The binder covered a largely nonpolar surface of a bacterial intracellular sulfur oxidation protein, where strands and their adjoining loops lie beside a helix bearing charged side chains. The starting design, a 65-residue minibinder, met this surface mainly through its first and third helices.

Target sequence, possibly one domain of the full protein: MKKILFAVYTSPAGSIWINETFRSIFGMYGQDIEPVALLLNEAVLAVHTNCKPELCGVLPLSITFRYIEKYGTKVYAVKEDLERFDIKENEIDTHWNLQILSKSDLPEFLHSFDNVIFF

Starting binder sequence: SPAVYQVISIMLTQGGTPKAYKKVLDIVKKMSKSDRKRARELALMFKDFFKPKDLKKLLSVIDNN

A model of the two together, with the target as the first chain:
Amino acid sequence: MKKILFAVYTSPAGSIWINETFRSIFGMYGQDIEPVALLLNEAVLAVHTNCKPELCGVLPLSITFRYIEKYGTKVYAVKEDLERFDIKENEIDTHWNLQILSKSDLPEFLHSFDNVIFF
Amino acid sequence: SPAVYQVISIMLTQGGTPKAYKKVLDIVKKMSKSDRKRARELALMFKDFFKPKDLKKLLSVIDNN
């Protein structure tokens, strides 16, 4: 089974691309792939409890959260990016089951994967 | 171009080996000037994700080929 990192780094308008990205991630479970998500740059904005993509006419995050729970999908975010956008731990939606990595951990973390796909 | 992302992925996941460097060099040699510029931009965007030695080597390969 290949372990593939989905590095989500773009700035989605109202997190529209975050739902599309996770749809792609969940599709990997059918292809003998262990997908892992890493949120960085502006993509970390999606983890805030106030993130409501349905207000922009797209699918709500509840669907993504249901599949995260179903598959046990591991989701990470970069600590320094959360701090840059002033996202405090108590403001992170717990449905992400988010694990936080510092920039100093990133090189070794990335080395553990077979491939990286960029969004 | 897919080659741009492929070079970054190889260096992030397999950098530090002669095999990884050879693979990256072969890809970079076939890149257009615009693809090399884009690869450099993307490498710098993700600079903290690389082991420092691997980033330095990747930029050298891009700049010198």

All structures and binding outcomes here were predicted by computer, and none was measured. Each mutant carried one substitution and was compared with the working design, the best sequence up to that point.

## Mutant 1: M45I

The M45I substitution fell in helix 3 of the binder, where Met45 lay against the target's Tyr9. Predicted affinity was much higher, and the mutant became the working design.

Ile45 kept the contact with Tyr9. Nearby, the binder's Leu42 also reached Tyr9 and its Phe46 reached the target's Ala7, while a backbone hydrogen bond to the target's His111 passed from binder Thr13 to Leu12. Isoleucine is shorter and less flexible than methionine, and it may have let the helix settle more closely on the target.

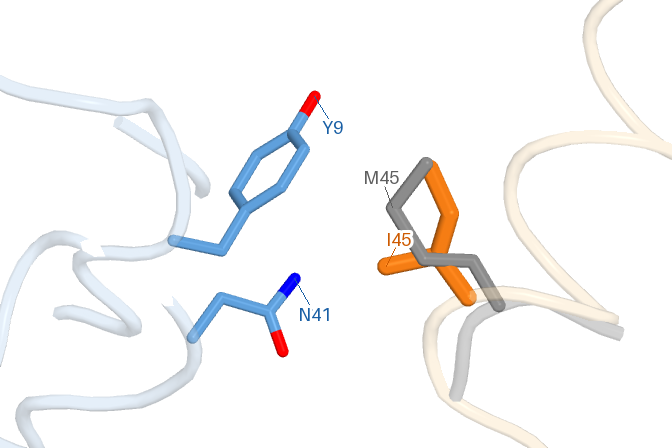
M45I beside target Tyr9 and Asn41, with the old side chain in gray, the new one in orange and target residues in blue. In every panel, a dashed line is a polar contact in that particular model; a bond that most other predictions lack is treated as absent in the text.

## Mutant 2: S9N

Ser9, in binder helix 1, was hydrogen-bonded to the target's Asn115 and to the backbone of its Val116. With S9N, predicted affinity fell sharply, and serine was retained.

The mutant could not be placed on the target with confidence, so its contacts were unknown. Asparagine also forms hydrogen bonds, but its amide is bulkier and extends farther than a serine hydroxyl. It probably did not fit so close to the target's backbone.

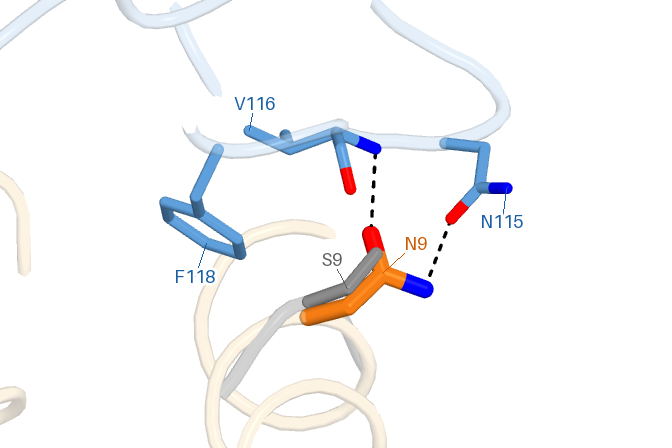
S9N with target Asn115, Val116 and Phe118.

## Mutant 3: K51Y

In the binder loop after helix 3, Lys51 formed a salt bridge with the target's Glu108 and leaned against His111. The K51Y mutant had higher predicted affinity and was carried forward.

Tyr51 gave up the salt bridge and rested against the target's Pro107 and His111. Aromatic side chains pair well with proline and histidine rings, and this packing was probably worth more than an ion pair competing with water.

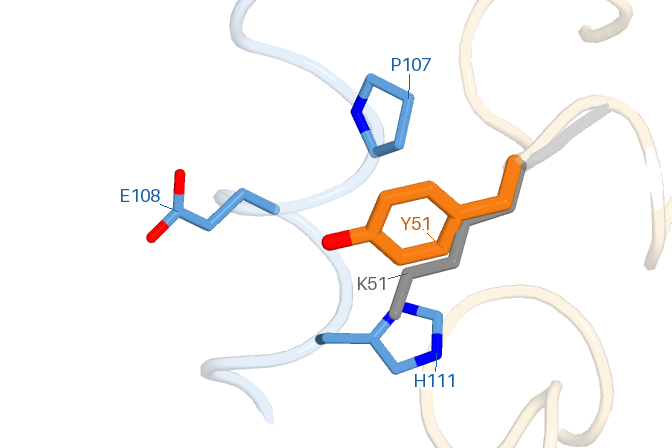
K51Y with target Pro107, Glu108 and His111.

## Mutant 4: Y5N

Y5N put a small amide in place of the binder's Tyr5, which lay in helix 1 against the target's Phe118. Predicted affinity was far lower, and the working design kept its tyrosine.

No reliable bound arrangement emerged for this mutant. A plausible explanation was that the short, polar asparagine could not replace the broad ring that had helped cover Phe118.

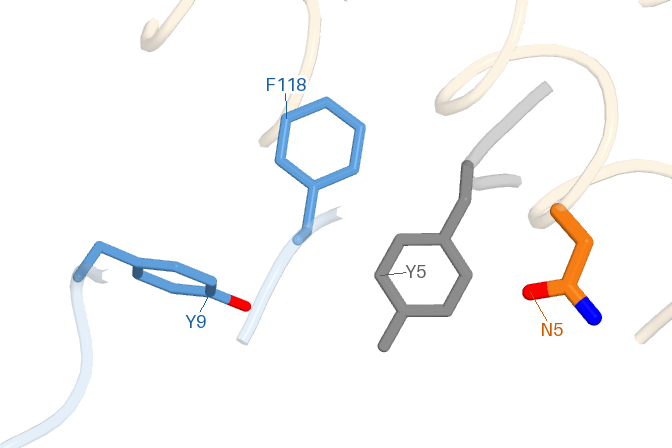
Y5N near target Tyr9 and Phe118, with the mutant overlaid on the earlier design's pose.

## Mutant 5: G15A

The binder's Gly15, in the loop after helix 1, made a backbone hydrogen bond to the target's His111. Adding a methyl group through G15A lowered predicted affinity substantially, and the substitution was discarded.

The hydrogen bond survived, and the only contact lost was between binder Phe46 and target Ala7, which did little to explain so large a drop. Glycine permits backbone angles and close approaches that other residues resist, and the loop may have depended on one of these.

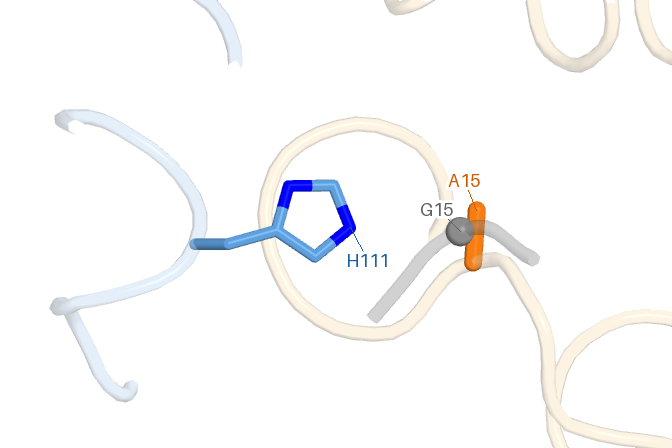
G15A beside target His111.

## Mutant 6: F46M

Phe46 projected from binder helix 3 toward the target's Ala7, Tyr9, Leu40 and Phe118. When F46M exchanged its ring for a flexible chain, predicted affinity was lower, so phenylalanine stayed.

Met46 still reached Leu40 and Phe118 but no longer touched Ala7 or Tyr9, and a new contact between binder Leu42 and Phe118 did not make up the difference. Methionine preserved the hydrophobic character but apparently filled the site less completely than a flat ring.

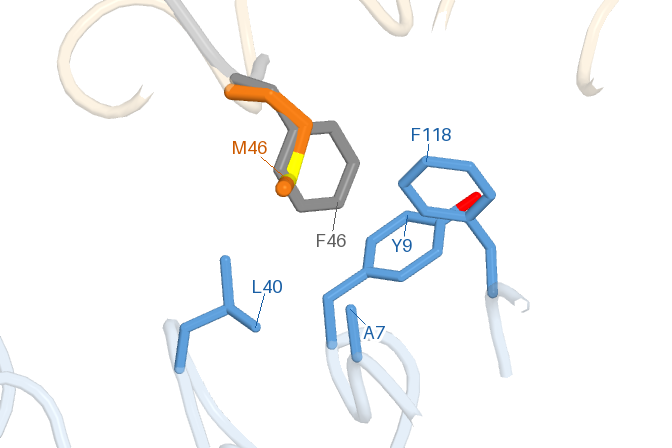
F46M among target Ala7, Tyr9, Leu40 and Phe118.

## Mutant 7: Y51F

Y51F removed the hydroxyl from the binder's Tyr51, which sat against the target's Pro107 and His111. Predicted affinity was essentially unchanged, and the working design remained as it was.

Phe51 preserved those contacts and also touched the target's Glu108. The comparison suggested that the ring supplied the useful interaction and that the hydroxyl added little.

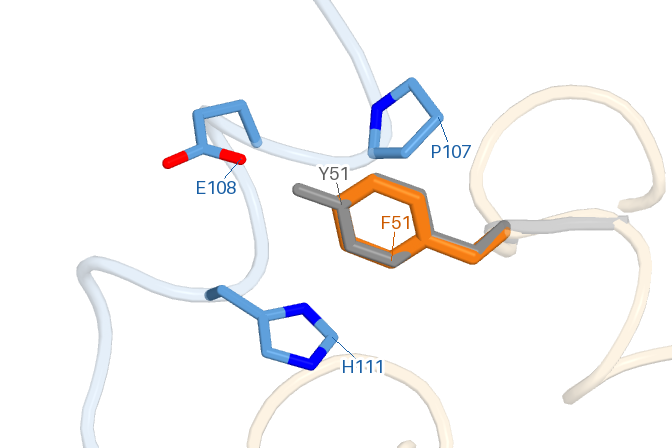
Y51F with target Pro107, Glu108 and His111.

## Mutant 8: F46Y

F46Y added a hydroxyl to the binder's Phe46, whose ring contacted the target's Ala7, Tyr9, Leu40 and Phe118. The mutant showed much lower predicted affinity and was set aside.

Tyr46 kept only the contact with Phe118. The hydroxyl lengthens the side chain and is costly to bury without a hydrogen-bonding partner, so it may have forced the ring out of this mostly nonpolar site. The two aromatic residues had been interchangeable at binder position 51, but were not here.

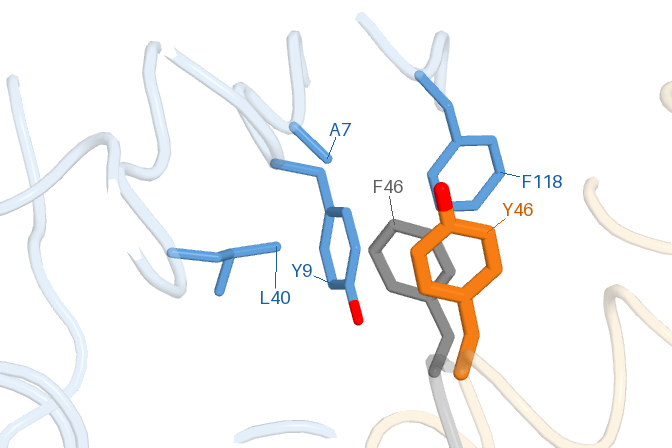
F46Y among target Ala7, Tyr9, Leu40 and Phe118.

## Mutant 9: F46I

A branched aliphatic side chain was introduced by F46I, again replacing the binder ring that met target Ala7, Tyr9, Leu40 and Phe118. A large decrease in predicted affinity followed, and Phe46 was kept.

Ile46 touched Phe118 alone. Being short and branched near the backbone, it probably could not reach Leu40 as methionine had. Together, the mutants at this position pointed to a need for a side chain that was long enough, nonpolar and preferably flat.

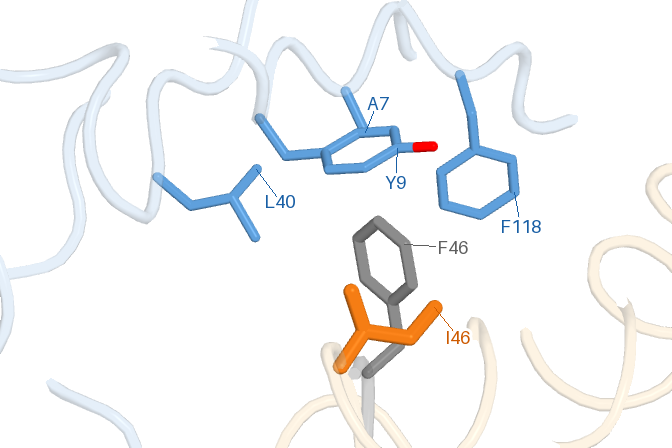
F46I with target Ala7, Tyr9, Leu40 and Phe118.

## Mutant 10: L12A

Leu12 in binder helix 1 contacted the target's Leu110 and Phe118 and made a backbone hydrogen bond to His111. Shortening it with L12A gave higher predicted affinity, and this mutant became the new working design.

Ala12 lost Phe118 but kept both Leu110 and the hydrogen bond. The target's Ala7 was now touched by binder Phe49 instead of Phe46. Leucine may have slightly crowded the interface, with the smaller, helix-favoring alanine allowing the neighboring rings to settle, although the contacts alone did not establish this.

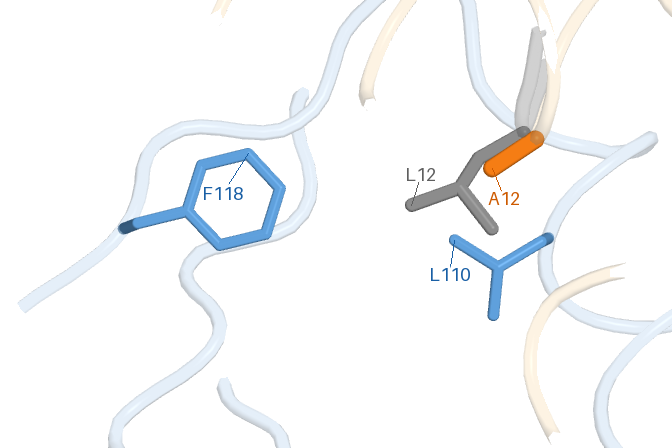
L12A with target Leu110 and Phe118.

## Mutant 11: F49V

From binder helix 3, Phe49 reached a hydrophobic pocket lined by the target's Ala7, Leu38, Leu40, Leu106 and Leu110. Predicted affinity for the F49V mutant was far lower, and it was not adopted.

Val49 touched only Leu110, and the binder's Thr13 also lost contact with the target's Phe113. Valine is nonpolar but much smaller than phenylalanine, and it most likely left the pocket between the target's strands and helix largely empty.

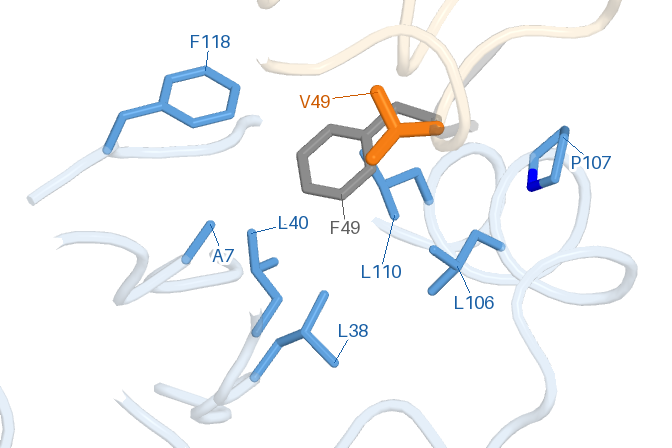
F49V with target Ala7, Leu38, Leu40, Leu106, Pro107, Leu110 and Phe118.

## Mutant 12: Y51I

Y51I replaced the binder ring lying against target Pro107 and His111 with an aliphatic side chain. This lowered predicted affinity, and Tyr51 remained in the working design.

Ile51 only grazed those residues, and the backbone hydrogen bonds from binder Ala12 and Gly15 to His111 disappeared. Hydrophobicity alone thus seemed insufficient. A ring at position 51 may also have helped hold His111 where the binder's backbone could reach it.

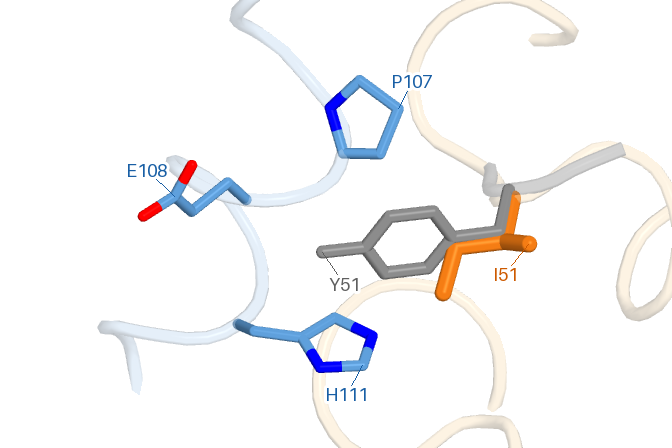
Y51I with target Pro107, Glu108 and His111.

## Mutant 13: F50M

The binder's Phe50, at the start of the loop after helix 3, made only glancing contact with the target's Pro107. F50M left predicted affinity about the same and was not carried forward.

Met50 brushed Pro107 just as lightly. With so little direct contact, another large nonpolar side chain could apparently do the same job.

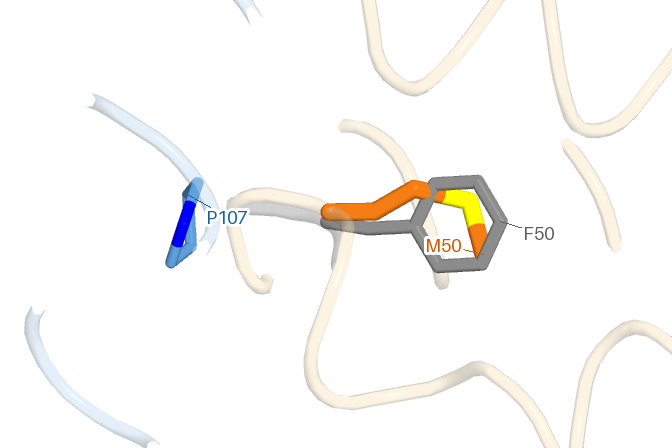
F50M near target Pro107.

## Mutant 14: F50T

F50T placed a small polar residue at the same binder position, where phenylalanine had skimmed the target's Pro107. Predicted affinity dropped steeply, and the working design was unchanged.

The mutant's position on the target was too uncertain to assign contacts, and the faint contact with Pro107 could hardly account for the result. Since methionine was tolerated and threonine was not, nonpolar bulk here may have supported the binder's own fold, positioning the adjacent Phe49 and Tyr51.

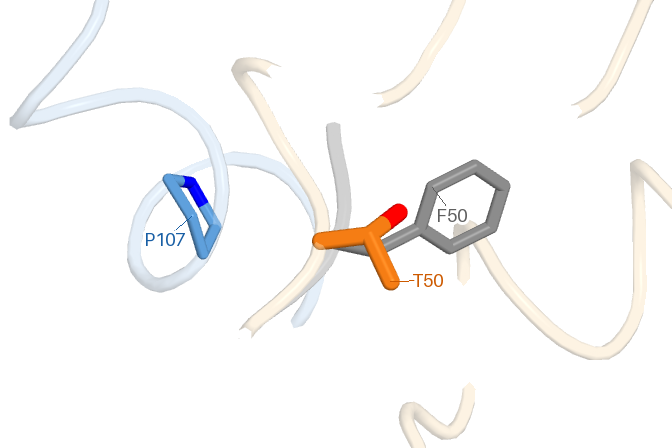
F50T near target Pro107, with the mutant superimposed on the earlier design's pose.

## Mutant 15: Y51S

In Y51S, serine replaced the binder tyrosine that covered target Pro107 and His111. Much lower predicted affinity resulted, and tyrosine was retained.

Ser51 made only marginal contact with Pro107 and none with His111. As with isoleucine, binder Ala12 and Gly15 lost their backbone hydrogen bonds to His111. Serine offered even less packing surface, which was consistent with its larger penalty and with a preference for an aromatic ring.

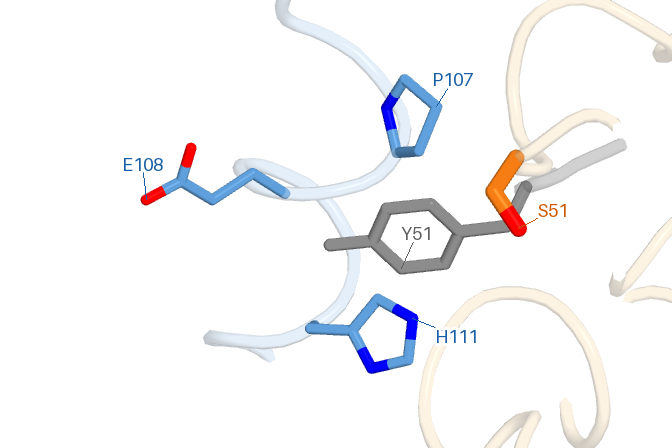
Y51S with target Pro107, Glu108 and His111.

## Mutant 16: G15V

G15V introduced a branched side chain at the binder's Gly15, whose backbone was hydrogen-bonded to the target's His111. Predicted affinity was considerably lower, so glycine stayed.

Val15 lost the hydrogen bond and scarcely met His111. Because alanine had kept that bond and still fared poorly, its loss was unlikely to be the whole explanation. Both mutants suggested that the loop needed glycine's backbone freedom or its lack of a side chain.

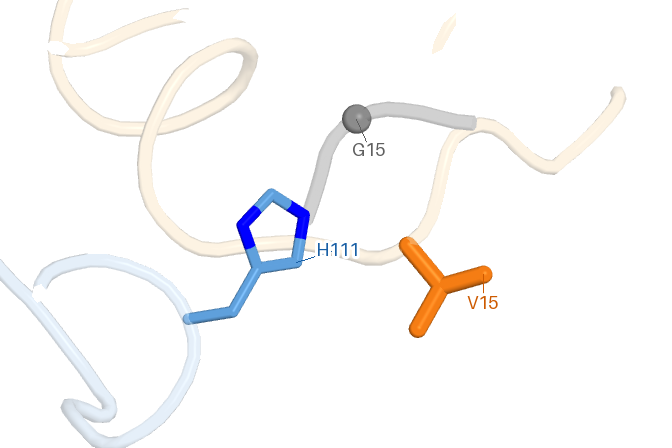
G15V beside target His111, with the previous binder overlaid on the mutant's pose.

## The resulting design

The best design combined M45I, K51Y and L12A. Its predicted affinity was much higher than that of the starting binder, and its interface was modelled with confidence.

Final binder sequence: SPAVYQVISIMATQGGTPKAYKKVLDIVKKMSKSDRKRARELALIFKDFFYPKDLKKLLSVIDNN

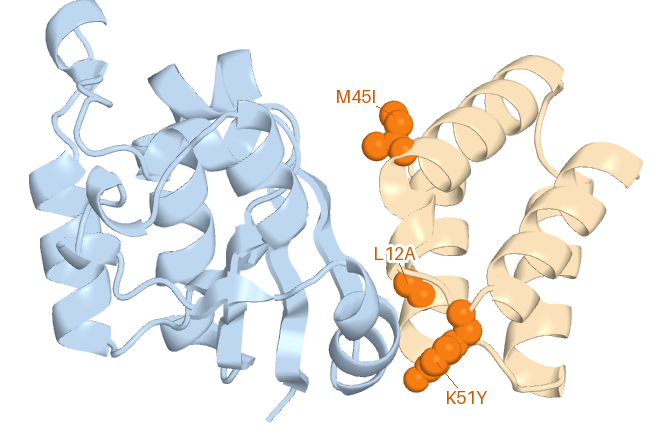
The whole final complex, with the target in pale blue, the binder in pale orange and the side chains that differ from the start as orange spheres.

The predictions favored a hydrophobic center built on binder Phe49, in the target's leucine-lined pocket, and Phe46, against target Tyr9, Leu40 and Phe118. They disfavored valine at 49 and methionine, isoleucine or tyrosine at 46. Beside this center, they favored binder Tyr5 over a small polar residue against Phe118, alanine over leucine at 12, and isoleucine over methionine at 45, although Ile45 was not among the final direct contacts. Binder Ile8, Thr13 and Asp48, the last in a salt bridge with target Lys103, also lined the interface but were never varied.

Around the center, the predictions favored an aromatic ring at binder position 51 against target Pro107 and His111, rather than lysine, isoleucine or serine, and a large nonpolar residue rather than threonine at 50. They also favored keeping the binder small where it formed close hydrogen bonds, with serine at 9 beside target Asn115 and Val116 and glycine at 15 beside His111, and avoiding added bulk at either position.